# Fitting a helical minibinder to a MerR-type protein

A protein surface that mixes leucines and a tryptophan with charged side chains and exposed backbone poses a double problem. A binder has to cover the oily groups while leaving each polar group a partner, either water or an atom of its own. The target here, an HTH MerR-type domain-containing protein from Curtobacterium, presents such a surface to a 94-residue minibinder. All structures and binding effects described below come from prediction, not measurement.

Target sequence: MDDVAAKAPHGIATVARSAGVSSRTLRHYEAVGLLPPTAIGDGGVRRYDGRALVRLQRILLLREQGLGLPAIRALLDEAPDDDAAVLATHVAWLERERDRLARQLAAVRTTVARLERGEALDPAGVFDGFAPLR

Starting binder sequence: SEKIKEVAELLKKKLAEIGKEAKEEMEKLEDVGDIRKKYRQTLPMMVFSGSNIMIKNGMSKAERAELQPIVDQAIENLVKIALKIIDERLEKQN

The predicted pose of the binder on its target:
Amino acid sequence: MDDVAAKAPHGIATVARSAGVSSRTLRHYEAVGLLPPTAIGDGGVRRYDGRALVRLQRILLLREQGLGLPAIRALLDEAPDDDAAVLATHVAWLERERDRLARQLAAVRTTVARLERGEALDPAGVFDGFAPLR
Amino acid sequence: SEKIKEVAELLKKKLAEIGKEAKEEMEKLEDVGDIRKKYRQTLPMMVFSGSNIMIKNGMSKAERAELQPIVDQAIENLVKIALKIIDERLEKQN
């Protein structure tokens, strides 16, 4: 076991598989300066530590919001060197998205119940959580 | 305090830049769905860029809450812009 594996225990294949992306994607993130590997181990294998996994988590969260790589890089470059504080803002964002989805789910469940009872639909309730600009 | 006022000005400037860029991009789009998508992409940009500024400048959790209305106002301005552009596109289609 080399010293690189002790410092950066996660190889690119493991990280890619766990994150649901290809190794080619991770190498692309390296090439554009978005996600450098923590170290290069024996045989040229890219390796990642816990901080790199946190950075990848942030990249994937922002990708889920539809941001392009230049916008993601700008946000990551502007970010303070305080992983916990930064991740807390992502938690708050995810909580807002969960709440919006919960409202949509409730609205759809109400629609199902009304259709099963032959009842009229109420436009005010049908689209709760669907207002795309609120 | 003087520091909070300084951070407030940094926030206003950065968020106005994000809003201006988003407005220019939305004005180039013809499809309402694409305009909504750009709006939805801009929201996290404003939120996270604002958070980055506040945390980098040493704002406590309480101070960040005090500054939050600046972020909220920028989002409200973006909503107004997006709705206006969407309305204009829908009128063209009819």

The binder's helix 2 lies across the site, helix 3 approaches the target's C-terminal tail, and helix 1 supplies a salt bridge from Lys14 to target Glu78. Mutations always belong to the binder, and target residues are identified as such. Each design is made from, and compared with, the best so far, called the working design.

## Helix 3 and the target's tail

Val79Glu replaces a helix 3 valine that rests against target Leu133. Given this mutation, predicted binding rises, and Glu79 enters the working design. The glutamate only grazes target Pro132, Leu133 and Arg134. No salt bridge explains the gain, though a long polar side chain may suit this edge better than valine.

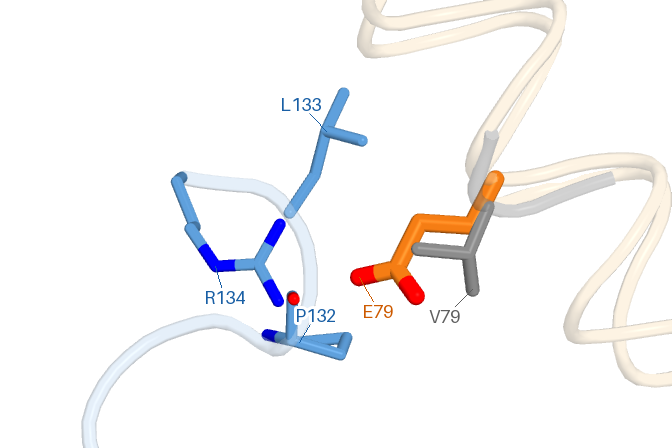
Val79Glu beside target Pro132, Leu133 and Arg134, with the old side chain gray, the new one orange and target residues blue. Here and below, any dashes link polar atoms that lie close in one sampled model; a bond that most other predictions lack is treated as absent in the text.

Leu83Trp enlarges another neighbor of target Leu133, one helical turn along. In the model, the mutation appears neutral and is not kept. Tryptophan meets the same leucine, so its extra surface probably finds little more to bury.

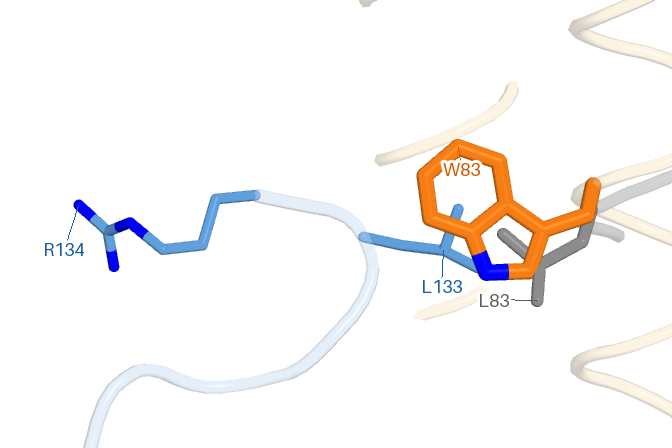
Leu83Trp with target Leu133 and Arg134.

Ile75Met alters a helix 3 position that has no lasting contact with the target. This variant's computed binding is on par with that of the working design, which keeps isoleucine. Methionine also fails to settle against the target, consistent with the lack of effect.

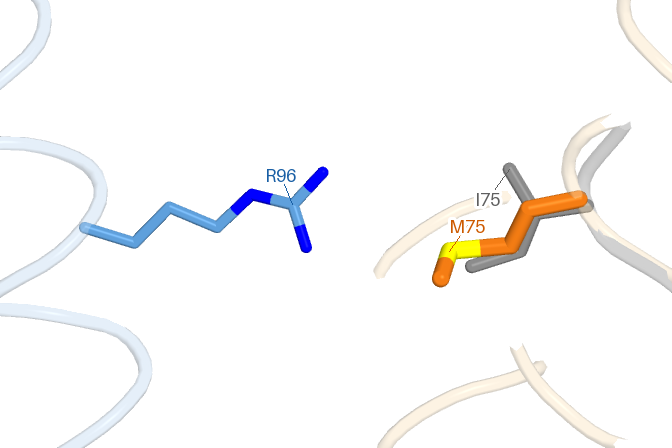
Ile75Met with target Arg96.

## The binding face of helix 2

Ile55Thr changes a residue near the end of helix 2 that sits against target Pro80 and Ala85. Predicted binding drops. Threonine touches target Asp83 and Val86 instead, and binder Asn52 leaves target Pro80 while gaining a hydrogen bond to target Glu78. A smaller, more polar side chain probably covers the proline ring less well.

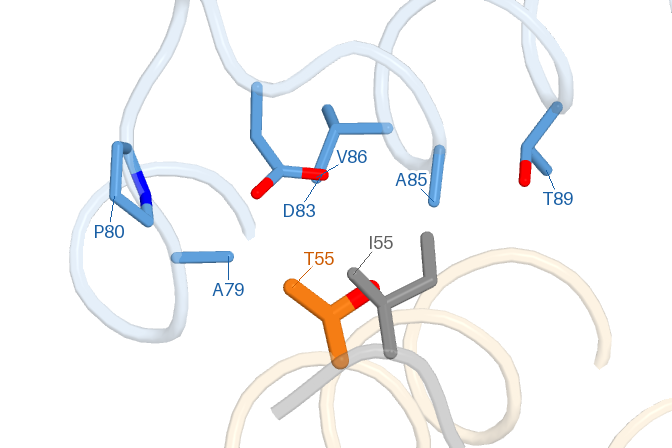
Ile55Thr among target Pro80, Asp83, Ala85 and Val86.

Phe48Ile, Ala82Leu and Leu83Lys come together. Binder Phe48 nestles among target Leu62, Leu75, Thr89, His90 and Trp93, while the two helix 3 residues touch target Leu133. The combination appears to compromise modelled binding. Both new helix 3 side chains still reach that leucine, but Ile48 loses target Leu62 and Thr89. An underfilled pocket is a plausible cause, although this design cannot separate the mutations.

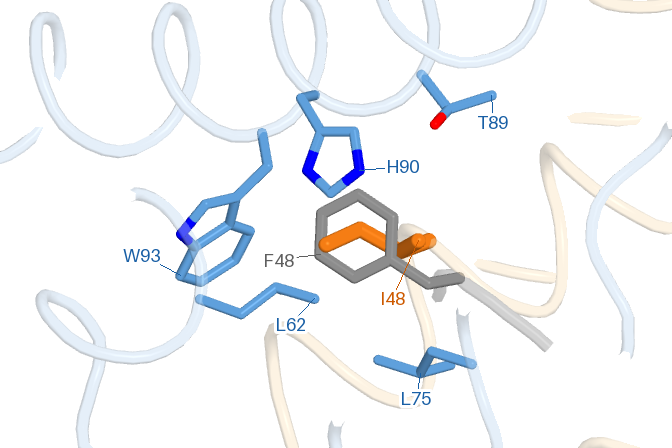
Phe48Ile among target Leu62, Leu75, Thr89, His90 and Trp93.

Phe48Leu changes only the residue in that pocket. Its predicted binding is weaker than that of the working design. Leucine misses target Leu62 and Trp93, and binder Pro44 and Met45 also lose some packing. Hydrophobicity alone thus seems insufficient: the pocket probably needs the reach and flat face of the aromatic ring.

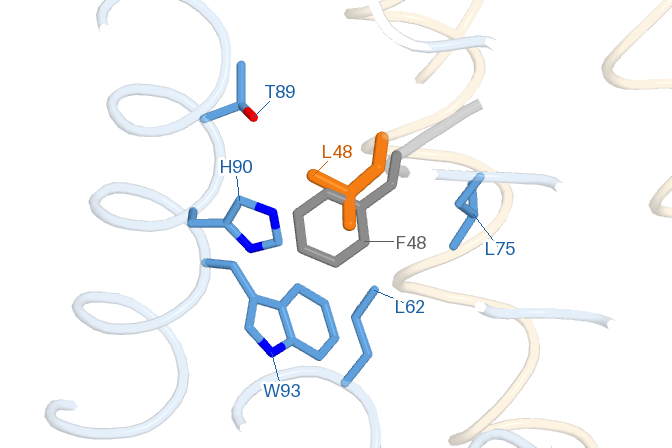
Phe48Leu among target Leu62, Leu75, Thr89, His90 and Trp93.

Tyr39Ile, Met45Ile and Ile55Lys span helix 2. The original residues touch, respectively, target Leu133; target Leu67, Ala71 and Leu75; and target Pro80 and Ala85. Computed binding drops steeply. The binder can no longer be placed reliably, so there are no new contacts to interpret. A charge on the nonpolar patch at position 55 could be costly, but any of the mutations may contribute.

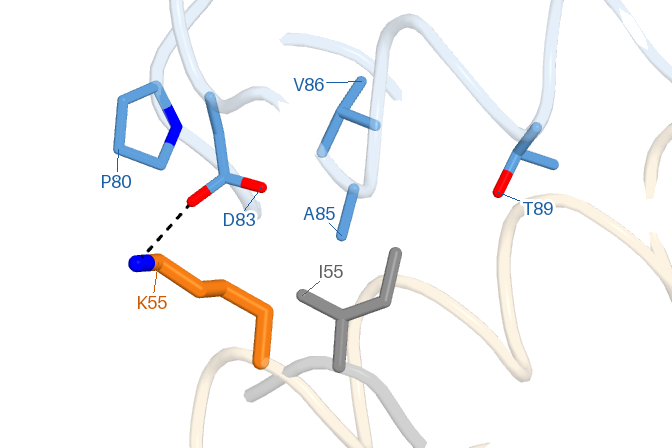
Ile55Lys with target Pro80, Asp83, Ala85 and Val86.

Ile55Trp, Glu79Ile and Ala82Ile change the residue over target Pro80 and Ala85, along with two beside target Leu133. By prediction, the set appears to weaken binding. Trp55 keeps target Pro80 and donates a hydrogen bond to target Asp83, but binder Asn52 loses target Ala79 and Pro80, and the Lys14 salt bridge disappears. The large ring may displace its neighbors, and giving up Glu79 may also count. Contacts gained have to be weighed against those disturbed.

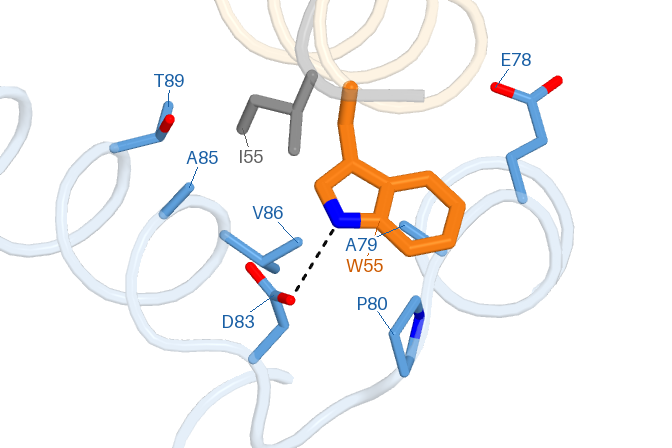
Ile55Trp with target Ala79, Pro80, Asp83 and Val86.

## The central pocket and its flanks

Tyr39Phe removes the hydroxyl from a ring lying against target Leu133. Expected binding matches that of the working design, which still carries only Val79Glu. Phenylalanine preserves the leucine contact, suggesting that the hydroxyl adds little.

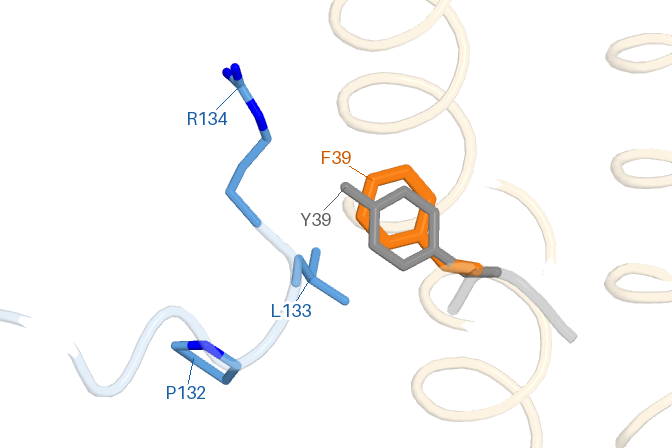
Tyr39Phe beside target Pro132, Leu133 and Arg134.

Tyr39Leu and Lys56Tyr replace that same ring and a lysine that lies on target Pro80 and hydrogen-bonds to the backbone of target Glu78. With this pair, predicted binding falls. Leu39 still meets the tail, but Tyr56 merely brushes target Glu78, and binder Asn52 and Ile55 both leave target Pro80. A loosened hold on this loop is the likelier explanation, though neither mutation is tested alone.

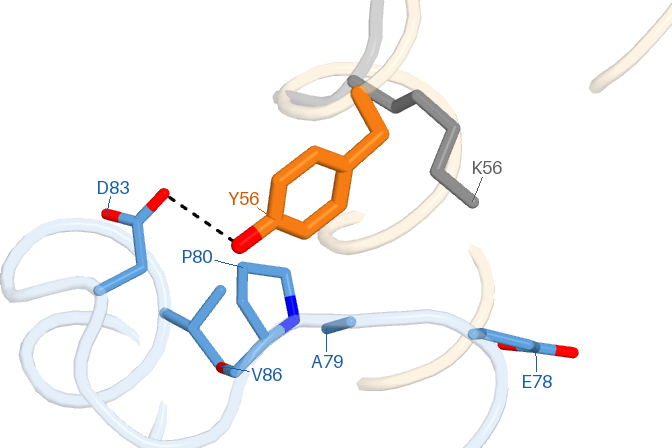
Lys56Tyr with target Glu78, Ala79 and Pro80.

Leu83Glu puts a charge where leucine touches target Leu133. The mutation appears to leave computed binding unchanged and is set aside. Glutamate maintains the contact, presumably through its methylene groups. Together with the tryptophan result, this points to a permissive position.

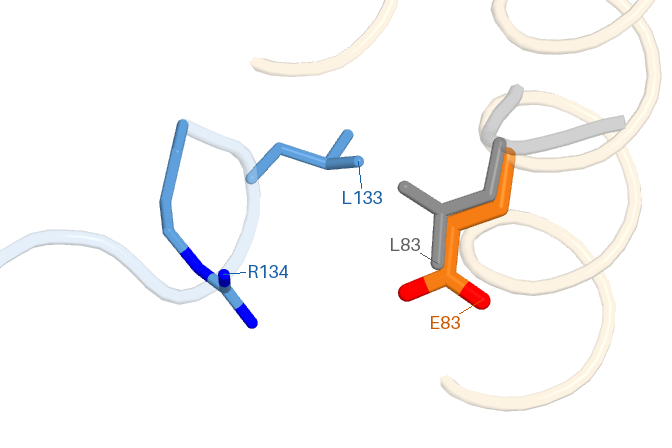
Leu83Glu with target Leu133 and Arg134.

Pro44Phe, Ser51Gln and Asn52Trp all add bulk to helix 2. Pro44 sits against target Leu67 and Trp93, and Ser51 hydrogen-bonds to target Thr89. Asn52 bonds to the backbone of target Leu75 while lying along target Glu78, Ala79 and Pro80. This variant's predicted binding is far weaker than the working design's. No dependable arrangement of the complex emerges, so crowding is only a reasonable guess at the cause.

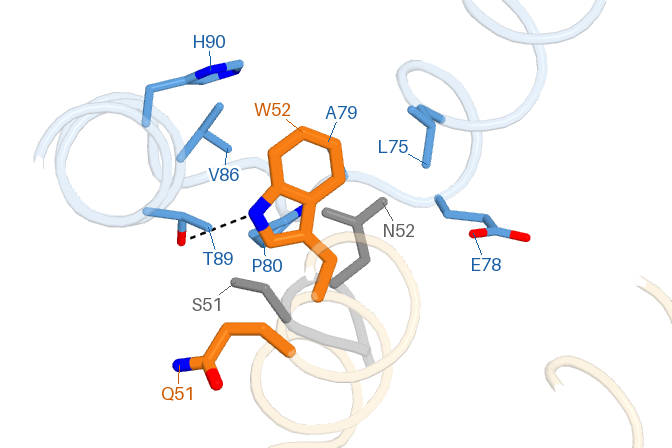
Asn52Trp and Ser51Gln with target Leu75, Glu78, Pro80 and Thr89.

Glu79Lys and Leu83Ile reverse a charge that skims the target's tail and reshape a side chain on target Leu133. Modelled binding stays level, and neither is adopted. Both new residues touch that leucine. Since either charge seems acceptable at position 79, the earlier gain is unlikely to rest on attraction to target Arg134.

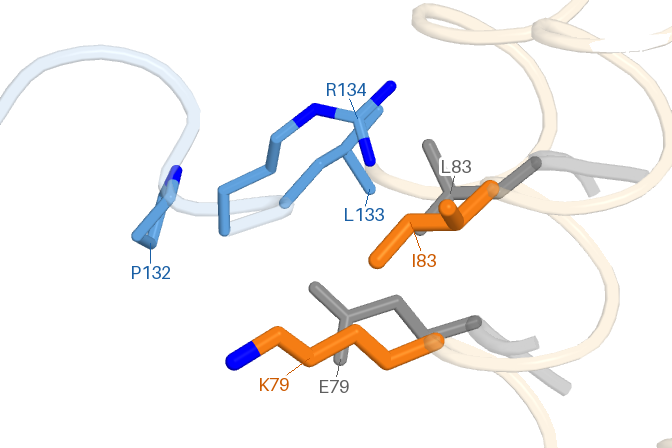
Glu79Lys and Leu83Ile beside target Pro132, Leu133 and Arg134.

Arg36Ala and Phe48Ile shorten a helix 2 residue on target Leu133 and remove the ring from the central pocket. Together they appear to impair predicted binding. Ala36 retains its contact, whereas Ile48 reaches only target Thr89 and Trp93. Arg36Ala may contribute, but every design that gives up Phe48 fares worse, which supports a need for the ring.

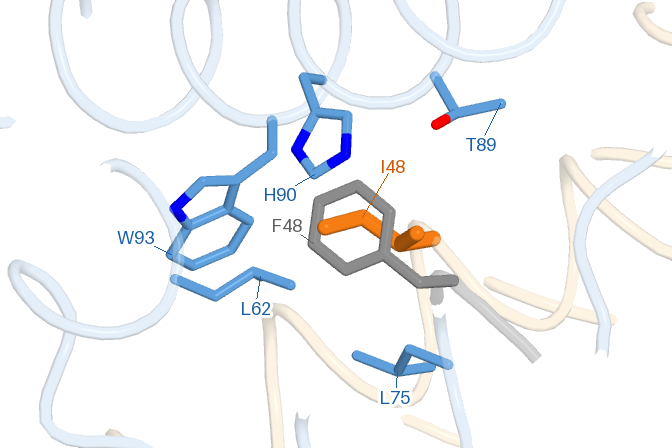
Phe48Ile with target Leu62, Leu75, Thr89, His90 and Trp93.

Ser51Asn exchanges the hydroxyl bonded to target Thr89 for an amide. Computed binding is comparable to that of the working design, so serine stays. Asparagine touches the threonine without the hydrogen bond. That bond is probably worth little, as is common where water can take its place.

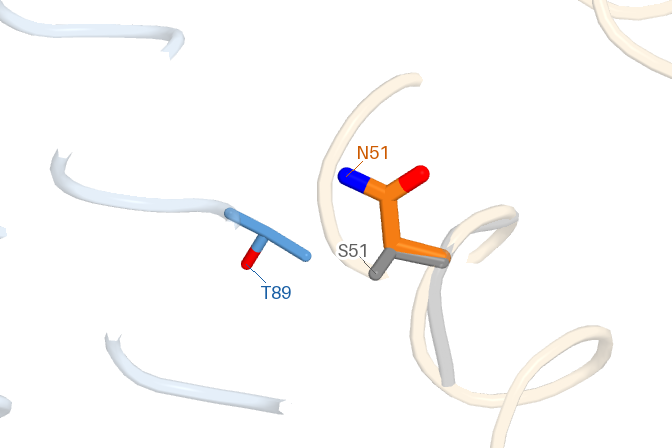
Ser51Asn beside target Thr89.

## Around target Trp93

Leu43Trp, Pro44Met and Met45Glu alter consecutive residues. Leu43 skims target Trp93, Pro44 meets target Leu67 and Trp93, and Met45 covers target Leu67, Ala71 and Leu75. Predicted binding declines. Trp43 reaches target Trp93 and Arg96, and Met44 reaches target Leu62, Gln65 and Trp93, but Glu45 hardly engages its patch and binder Val47 loses target Trp93. A carboxylate facing nonpolar residues may outweigh the added packing, although the effects are entangled.

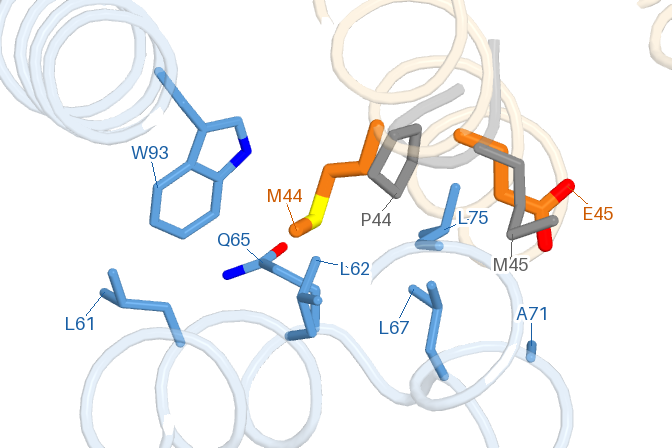
Pro44Met and Met45Glu with target Leu62, Gln65, Leu67, Ala71, Leu75 and Trp93.

Met45Ile and Val47Phe replace the methionine on that nonpolar patch and the valine on target Trp93. In the model, the pair appears to boost binding, and both join the working design. Ile45 touches only target Leu67, while Phe47 spans target Trp93 and Arg96, and binder Asp72 gains a salt bridge to that arginine. Aromatic rings pack well against both indole and guanidinium groups, making Phe47 a plausible, though unisolated, source of the gain.

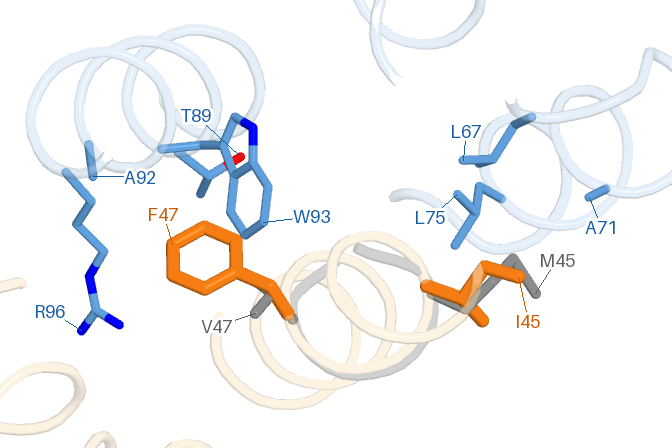
Met45Ile and Val47Phe with target Leu67, Ala71, Leu75, Trp93 and Arg96.

Ile75Met, Lys80Glu and Arg89Lys change helix 3 residues that lack persistent target contacts. This variant's predicted binding is stronger than that of the working design, and all three are carried forward. Met75 lightly touches target Trp93, the other two remain off the interface, and binder Gln41 regains packing against target Gly66. These small changes do not clearly explain the result. Ile75Met was neutral alone, so either its new surroundings or its companion mutations presumably matter.

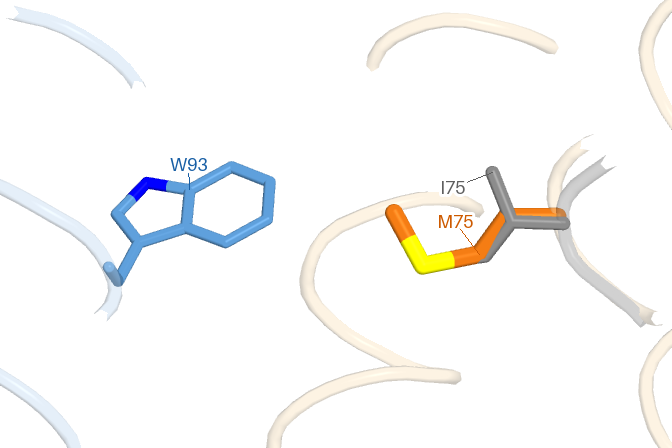
Ile75Met with target Trp93.

Tyr39Phe, Phe47Met and Asn52Ile change the ring on target Leu133, the ring now against target Ala92, Trp93 and Arg96, and the amide bonded to the backbone of target Leu75. Computed binding falls sharply. All three keep their neighbors, but Ile52 cannot form the hydrogen bond, and binder Lys14 loses its salt bridge to target Glu78. Tyr39Phe was harmless earlier, so suspicion falls on an unsatisfied backbone group near position 52, the missing ring at 47, or both.

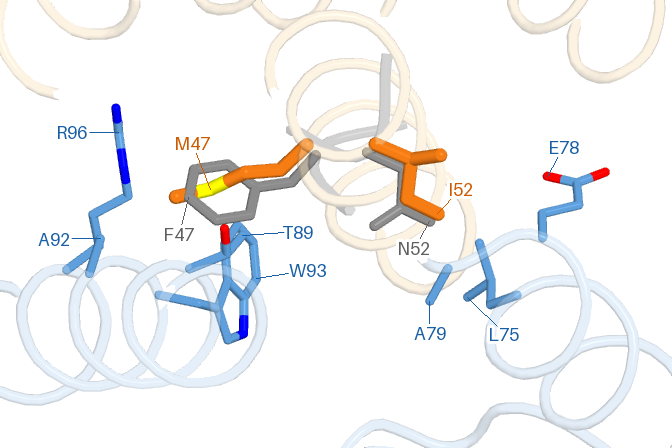
Asn52Ile and Phe47Met with target Leu75, Glu78, Ala79, Ala92, Trp93 and Arg96.

## The interface as a whole

The best design carries Met45Ile, Val47Phe, Ile75Met, Val79Glu, Lys80Glu and Arg89Lys. Its predicted binding is far stronger than that of the starting binder, and its interface is modelled with confidence.

Final binder sequence: SEKIKEVAELLKKKLAEIGKEAKEEMEKLEDVGDIRKKYRQTLPIMFFSGSNIMIKNGMSKAERAELQPIVDQAMENLEEIALKIIDEKLEKQN

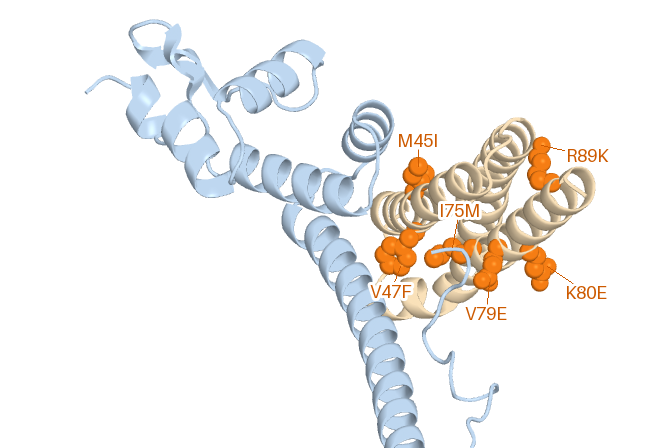
The final complex, with the target pale blue, the binder pale orange and side chains that differ from the start shown as orange spheres.

The predictions favor an interface carried by helix 2, with an aromatic center. The clearest preference is for Phe48 in the pocket lined by target Leu62, Leu75 and Trp93. Beside it, they favor Phe47 against target Trp93 and Arg96, paired with a nonpolar Ile45 and a compact Pro44. Along the target stretch from Leu75 to Ala85, they favor Asn52 and Lys56 as backbone hydrogen-bond partners and Ile55 as a nonpolar cover, though only position 55 is varied alone. Salt bridges from binder Lys14 and Asp72 flank this core.

Near the target's tail the demands are looser: position 39 accepts tyrosine or phenylalanine, 79 suits a long polar residue of either charge, and 83 tolerates varied chemistry. The predictions argue against an aliphatic residue at 48 or a small polar one at 55. Less directly, since the evidence comes from combined mutations, they also discourage charge at 45 or 55, large rings at 44 or 55, and hydrophobic or aromatic replacements for the side chains at 52 and 56 that bond to the target's backbone.